# Reshaping a minibinder against molybdopterin converting factor

The target was the large subunit of a bacterial molybdopterin converting factor.

Target sequence: MAHAGRPSVDEWLQEAKRTCDLSATGMFLVHNGVVRGTSRSGDLVGGMDLSVDYERLDEIVESARLMEGITYVRAWVNEGSLAVGDDIMYVVVAGDIREHVFEALQALVKMIKTQVVKEIERPV

Starting binder sequence: GYSDIAERLDSADPDEDRFYIDMVFARNRDVLGGKLRSYAKIALKLEKKIPRKKFLKLFKKLLEKLEGASEGEIVEVFEDFLEDLEREAAIAAQ

The predicted pose of the binder on its target:
């Protein structure tokens, strides 16, 4: 179940190498979002409350799997009350060339942050 | 349904269009089968060659037809959509 507890990135990479089309795969890219102790405006942050639309997450991940050159996509989002330094998400994207994979990861993370999660920062 | 996608298209950034396009194709993966990747790739390539307002009009027409289609009609509905896109891309190239 894609929404279980914290996964192992190493296990995901090993599973990806067993299942993806290695003849078409030139790189893997991993994004690890983490709760930062300051907001984008510079305010101190004590933590974050995170809720997740799991149906939307599954749809967005499946959509990313269809992007040009992409051979593997997996995501996990950490729903709950998070402290500074806790993981917000893991996202793995693999594909044929660097340009396709960077573009896909950037777009996928944007979609997760805007369509899947609701982030409420707690002040200190 | 497709109302969630239709609703979001009006406020979406253009770089998000690819996810909505892929989402509609992926929802029909079982019916499209081996055509899924090739049809989605063609649609995304043609989308880049068509004015966005015109593309969104055709895409919303696709959504309306999919809502009314029986399972046996779905492949033809997608093929008609691709033909519409090819026609519009040819017009835009003039």
């Amino acid at each position: 179940m894609a929404h279980a507890g914290r996964p192992s990135v190493d296990e995901w990479l090993q599973e990806a190498k067993r299942t993806c089309d290695l003849s078409a795969t030139g790189m893997f890219l991993v994004h690890n979002g983490v709760v930062r102790g300051t907001s984008r405006s510079g305010d101190l942050v004590g933590g974050m409350d995170l809720s997740v639309d799991y149906e939307r997450l599954d749809e967005i991940v499946e959509s990313a799997r269809l992007m040009e050159g992409i051979t593997y996509v997996r995501a996990w989002v950490n729903e709950g009350s998070l402290a500074v330094g806790d993981d917000i998400m893991y996202v793995v994207v693999a594909g044929d060339i660097r340009e396709h994979v960077f573009e896909a990861l950037q777009a996928l993370v944007k979609m997760i942050k805007t369509q899947v999660v609701k982030e409420i920062e707690r002040p200190v | 349904g497709y109302s969630d996608i239709a609703e979001r298209l009006d406020s979406a950034d253009p770089d998000e269009d690819r996810f909505y396009i892929d989402m509609v194709f992926a929802r029909n993966r079982d019916v499209l089968g081996g055509k899924l990747r090739s049809y989605a790739k063609i649609a995304l390539k043609l989308e880049k060659k068509i004015p966005r307002k015109k593309f969104l009009k055709l895409f919303k027409k696709l959504l309306e037809k999919l809502e009314g289609a029986s399972e046996g009609e779905i492949v033809e509905v997608f093929e008609d959509f691709l033909e519409d896109l090819e026609r519009e891309a040819a017009i835009a190239a003039q």

Nothing was measured in a lab: all structures and outcomes here are computed predictions.

## Round 1: A26Y

For A26Y, the predicted call was no real difference from the start. Ala26, on the binder's second helix, had only grazed the target's Glu62 and Leu66, whereas tyrosine lay against its Glu59 and Glu62. Among other shifts, binder Arg29 lost its salt bridge to that same Glu62, so gains and losses may have cancelled. The starting design was retained.

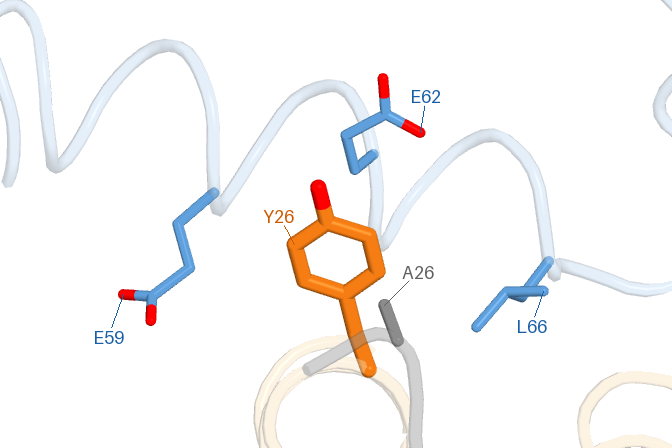
A26Y, with the old side chain in gray, the new one in orange, and target Glu59, Glu62 and Leu66 in blue. The close-ups each come from a single predicted structure, whose polar contacts are dashed; the text goes by what most predictions agree on, which may be fewer bonds.

## Round 2: F19L + M23S

Given F19L + M23S, binding was expected to improve over the start. On helix 2, Phe19 had occupied a largely hydrophobic target patch formed by Ile60, Ala64, Met67, Ala107, Leu108 and Met111. Leucine reached all of these but Ile60, while Ser23 gave up methionine's packing against target Glu59. Leucine may have fitted the patch more comfortably, but neither swap was tested alone. Both were carried forward.

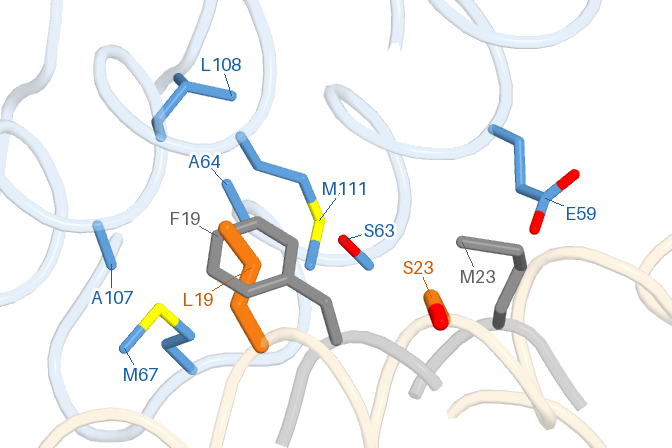
F19L + M23S beside target Glu59, Ser63, Ala64, Met67, Ala107, Leu108 and Met111.

## Round 3: D15A

D15A left the binder's modelled hold tighter than in the best design so far. Asp15, early in helix 2, had hardly met target Glu103, but alanine settled against it. The likely benefit was removing a negative charge beside another, and alanine also suits a helix. The swap was kept.

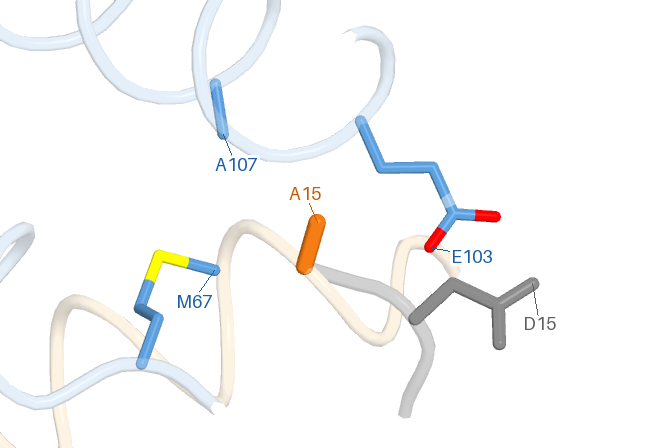
D15A, with the old binder laid onto the new pose, near target Met67, Glu103 and Ala107.

## Round 4: S23M + A26Y

Basically, S23M + A26Y pushed predicted binding sharply upward. Ser23 had offered just a backbone hydrogen bond to target Ser63; the restored methionine spread over the target's Glu59, Ile60 and Ser63. A helical turn away, Tyr26 presented a broader surface than alanine to target Glu59 and Glu62.

Fuller coverage of this target helix plausibly helped. Yet the same two residues had brought no advantage in round 1, so their value may have depended on the changes at binder positions 15 and 19. This became the best design so far.

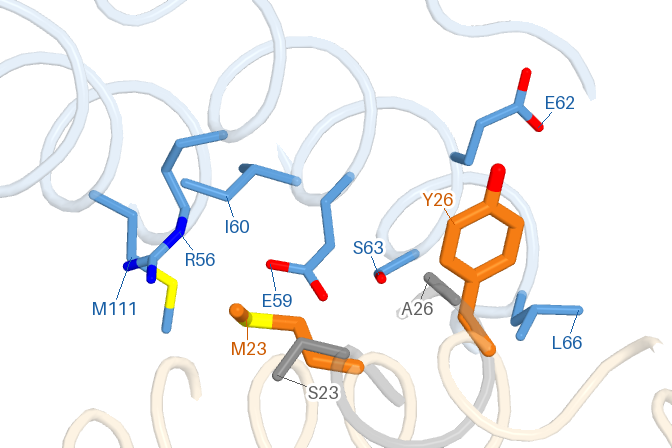
S23M + A26Y among target residues including Glu59, Ile60, Glu62 and Ser63.

## Round 5: R8L

The computed effect of R8L was strongly unfavorable for binding. Arg8, on the binder's first helix, had rested against target Gln115, and leucine did likewise. The swap removed a positive charge and hydrogen-bond donors, but the contacts did not explain so large a loss. Arginine stayed.

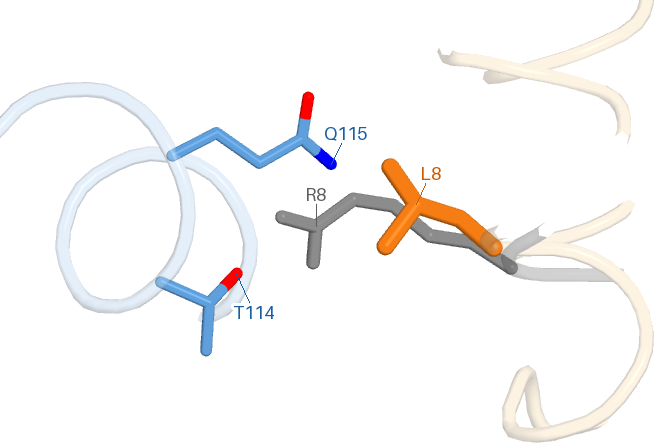
R8L next to target Thr114 and Gln115.

## Round 6: D13L + L19Y

For D13L + L19Y, the prediction was much worse binding than the best design so far. Asp13, in the loop before helix 2, had formed a salt bridge with target Lys110, and Leu19 had sat in the hydrophobic patch. The variant could not be placed reliably on the target, leaving its contacts unknown. Losing the charge pair or forcing a large, polar-tipped ring into the patch could each have hurt. Both swaps were dropped.

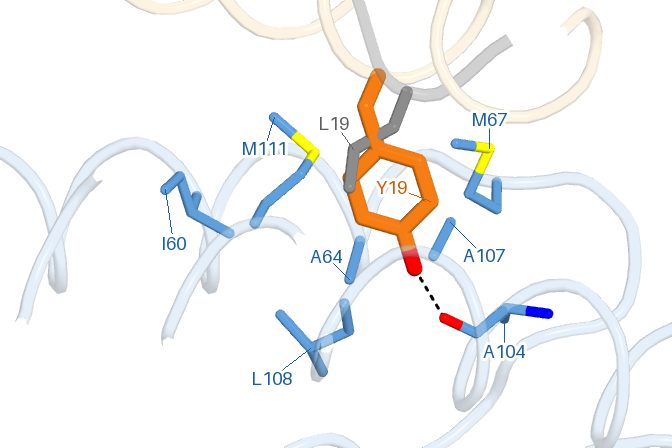
L19Y with target Ile60, Ala64, Met67, Ala104, Ala107, Leu108 and Met111.

## Round 7: Y20D + Y26N

With Y20D + Y26N, the model expected greatly diminished binding. Tyr20, on helix 2, had leaned on target Met111 and hydrogen-bonded to target Gln115; aspartate lost the bond and scarcely reached the methionine. Asn26 hydrogen-bonded to target Glu62 but no longer covered the nearby Glu59. Trading two broad rings for short polar groups probably sacrificed useful packing, though the share of each was unclear. Neither swap was kept.

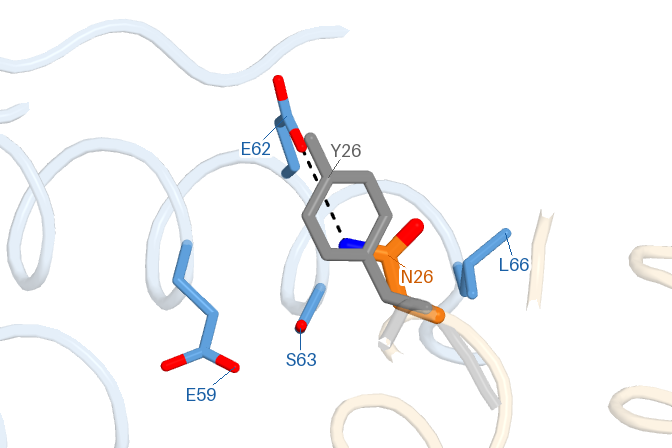
Y26N facing target Glu59, Glu62, Ser63 and Leu66.

## Round 8: L19I + Y20R

L19I + Y20R left the predicted grip far looser than that of the best design so far. Ile19 retained leucine's contacts except for target Ser63, while Arg20 only brushed target Met111 and Gln115. This second loss involving Tyr20 suggested that its ring mattered, although isoleucine's branching near the backbone might also have fitted poorly. The pair was discarded.

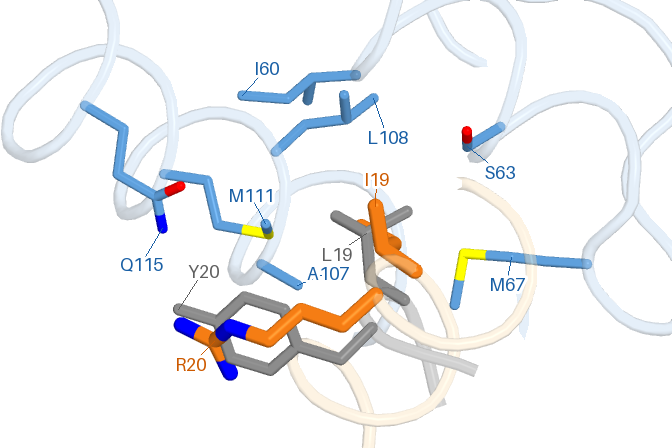
L19I + Y20R near target Ile60, Ser63, Met67, Ala107, Leu108, Met111 and Gln115.

## Round 9: A15V + K48D

In short, A15V + K48D moved computed binding downward. Val15 kept alanine's contact with target Glu103 and added target Ala107. On helix 3, however, Asp48 made no lasting contact where lysine had formed a salt bridge with Glu68 in a target loop. The charge reversal seemed the likelier cause, but valine was not tested separately. Neither went forward.

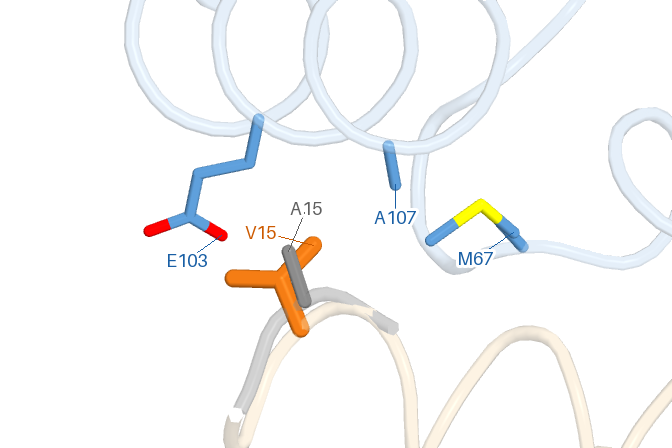
A15V beside target Met67, Glu103 and Ala107.

## Round 10: L44Y

L44Y had an unfavorable effect on predicted binding. Leu44, on helix 3, had lain at the fringe of target Leu66, Met67 and Glu68. Tyrosine pressed against that glutamate, which lost its salt bridge to binder Lys48. As in round 9, a decline accompanied the loss of this bridge, suggesting it was worth more than the added packing. Leucine was retained.

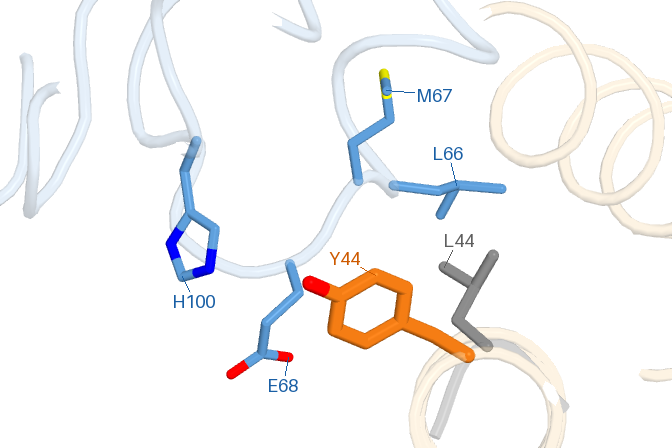
L44Y with target Leu66, Met67, Glu68 and His100.

## Round 11: D22Y + R27L

The model's call on D22Y + R27L was about level with the best design so far. On helix 2, Tyr22 kept aspartate's packing against target Ser63 and Leu66, added packing against target Met67, and moved its hydrogen bond from that residue's backbone to the next one's. Leu27 still touched target Glu59, but lost both arginine's salt bridge to it and the like-charge approach to target Arg56. These trades may have balanced out. The swaps were not adopted.

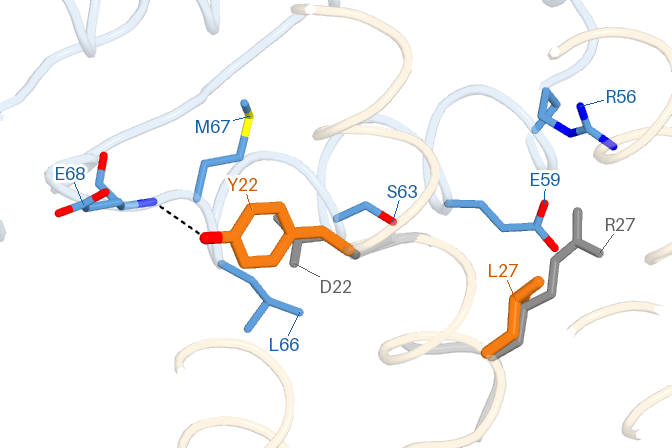
D22Y + R27L alongside target Arg56, Glu59, Ser63, Leu66, Met67 and Glu68.

## Round 12: R8K + Y26F

Given R8K + Y26F, binding was expected to weaken. Both swaps were conservative: Lys8 still met target Gln115, and Phe26 still covered target Glu59 and Glu62. Arginine's guanidinium group or tyrosine's hydroxyl may have suited these polar surroundings better, but the contacts offered no explanation. The best design so far stood.

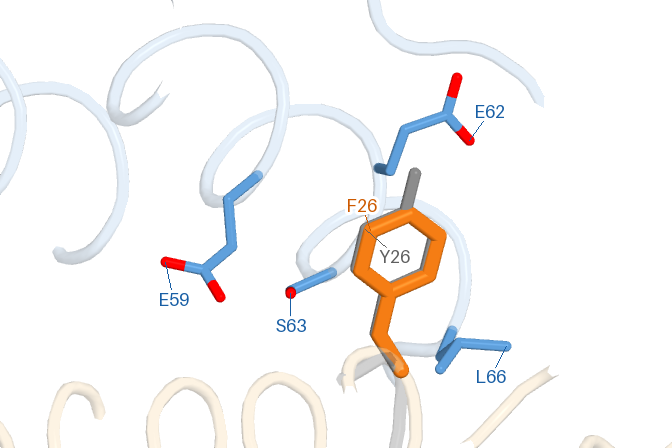
Y26F near target Glu59, Glu62, Ser63 and Leu66.

## Round 13: E16F

E16F left the modelled hold much looser than in the best design so far. Glu16, on helix 2, had done two jobs, packing against target Lys110 and Met111 while pairing its charge with the lysine. Phenylalanine preserved only the packing, which pointed to the salt bridge as the important loss. The swap was rejected.

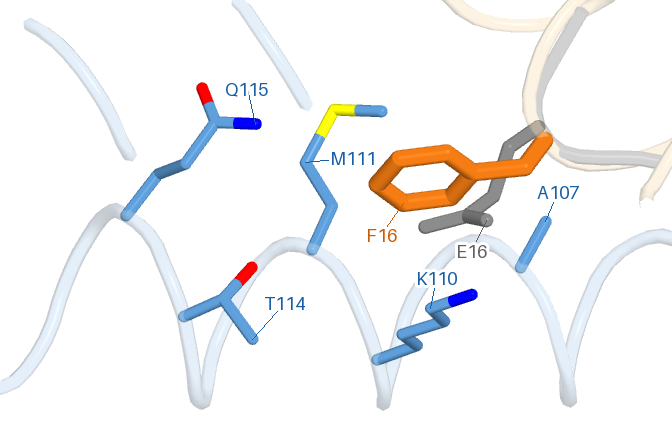
E16F among target Ala107, Lys110, Met111, Thr114 and Gln115.

## Round 14: E16W

Put simply, E16W drove predicted binding steeply downward. No dependable bound arrangement emerged, so tryptophan's contacts could not be read. Like phenylalanine, it is bulky and cannot form a salt bridge with target Lys110, consistent with a preference for an acidic side chain here. Glu16 stayed in the binder.

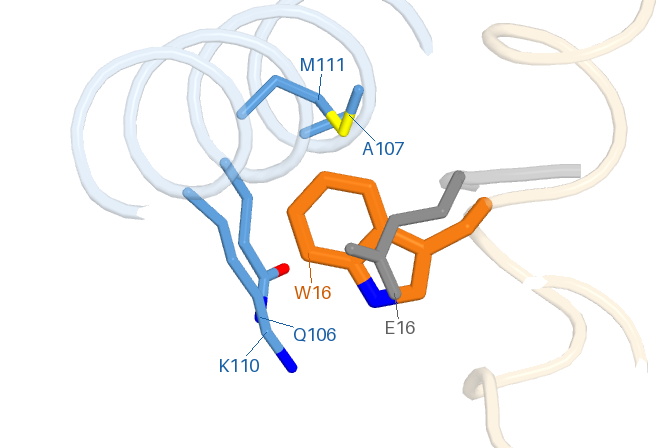
E16W with target Gln106, Ala107, Lys110 and Met111.

## Round 15: D13N + R18V

The predicted effect of D13N + R18V was highly unfavorable. Asn13 had no stable partner where aspartate had paired with target Lys110. On helix 2, Val18 touched target Met67 but gave up arginine's packing and salt bridge with target Glu103. A small hydrophobic contact apparently could not replace two charge pairs, though their separate costs were unresolved. Both swaps were set aside.

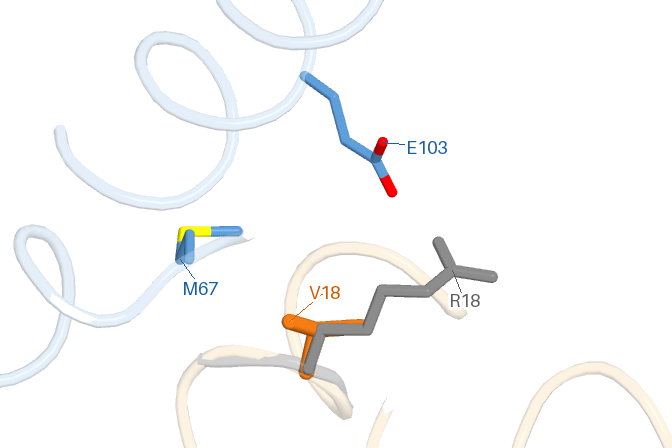
R18V beside target Met67 and Glu103.

## Round 16: D4N

On D4N, the computed verdict was far worse than the best design so far. Asp4, on helix 1, had formed a salt bridge with target Arg56, whereas asparagine held no consistent contact. Because the two side chains are nearly the same size and this was the only swap, the result argued fairly directly for the charge. Aspartate remained.

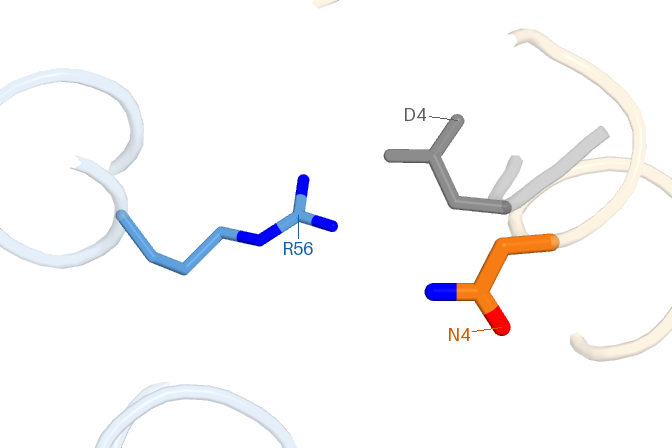
D4N and target Arg56.

## Round 17: D22A

With D22A, the model expected greatly improved binding. Asp22 had touched target Ser63 and Leu66 and hydrogen-bonded to the backbone of target Met67; alanine kept only the serine contact. Elsewhere, binder Tyr26 and Leu36 gained packing against target Ser63 and Leu66 respectively, and binder Asp13 gained a hydrogen bond to target Gln106.

A small neutral residue may have let the helices settle together without the cost of burying a carboxylate. Tyrosine had also removed this charge in round 11 without a gain, but it was bulky and came with another swap. D22A was carried forward.

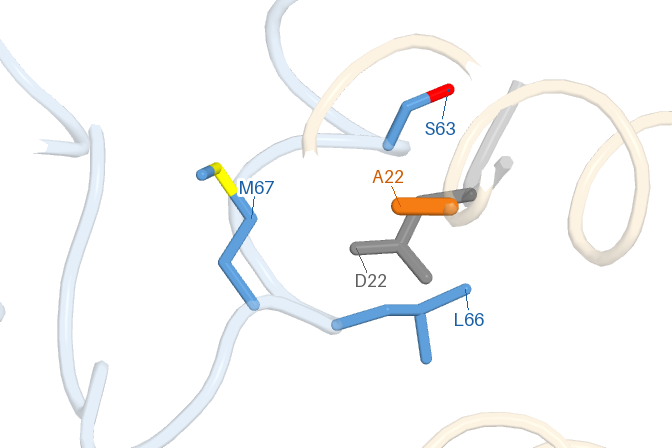
D22A facing target Ser63, Leu66 and Met67.

## Round 18: L19G

In essence, L19G pushed modelled binding downward from the best design so far. Leu19 had nestled among target Ser63, Ala64, Met67, Ala107 and Met111, a patch that glycine hardly reached. The swap probably left hydrophobic surface unfilled, and glycine also tends to destabilize helices. Leucine was kept.

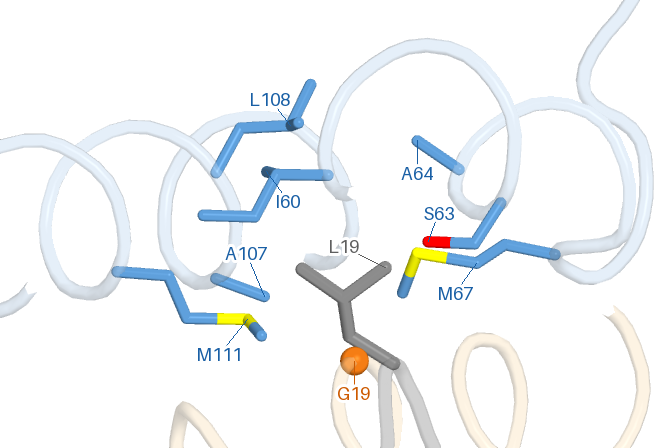
L19G with target Ile60, Ser63, Ala64, Met67, Ala107, Leu108 and Met111.

## The best design and what the target favors

The best design overall came from round 17 and was predicted to bind far better than the start, with a confidently modelled interface. It carried D15A + F19L + D22A + A26Y, position 23 having returned to methionine.

Final binder sequence: GYSDIAERLDSADPAEDRLYIAMVFYRNRDVLGGKLRSYAKIALKLEKKIPRKKFLKLFKKLLEKLEGASEGEIVEVFEDFLEDLEREAAIAAQ

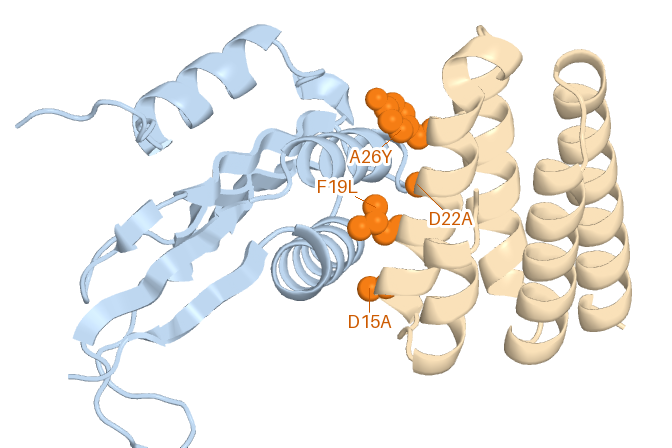
The whole final complex, with the target in pale blue, the binder in pale orange, and side chains that differ from the start as orange spheres.

The predictions favor a binder whose second helix supplies a well-fitted hydrophobic center. Leucine suits binder position 19, against target Ala64, Met67, Ala107 and Met111. Glycine did worse there, as did isoleucine and tyrosine, though those two came with other swaps. Around it, the favored binder has Met23 against target Glu59 and Ile60, Tyr20 against target Met111 and Gln115, and Tyr26 across target Glu59 and Glu62, all supported only by paired swaps. Single swaps favor small, neutral alanine over aspartate at binder positions 15 and 22, opposite target Glu103 and Ser63.

Around that center, the predictions favor complementary charges. The clearest cases are binder Asp4 with target Arg56 and binder Glu16 with target Lys110. Less direct evidence supports binder Asp13, Arg18 and Lys48, paired with target Lys110, Glu103 and Glu68 respectively. Arginine is also preferred at binder position 8, for reasons the contacts did not reveal. The changes to avoid, by these predictions, are emptying the hydrophobic patch, putting aspartate where the helices approach closely, and exchanging these salt bridges for aromatic bulk.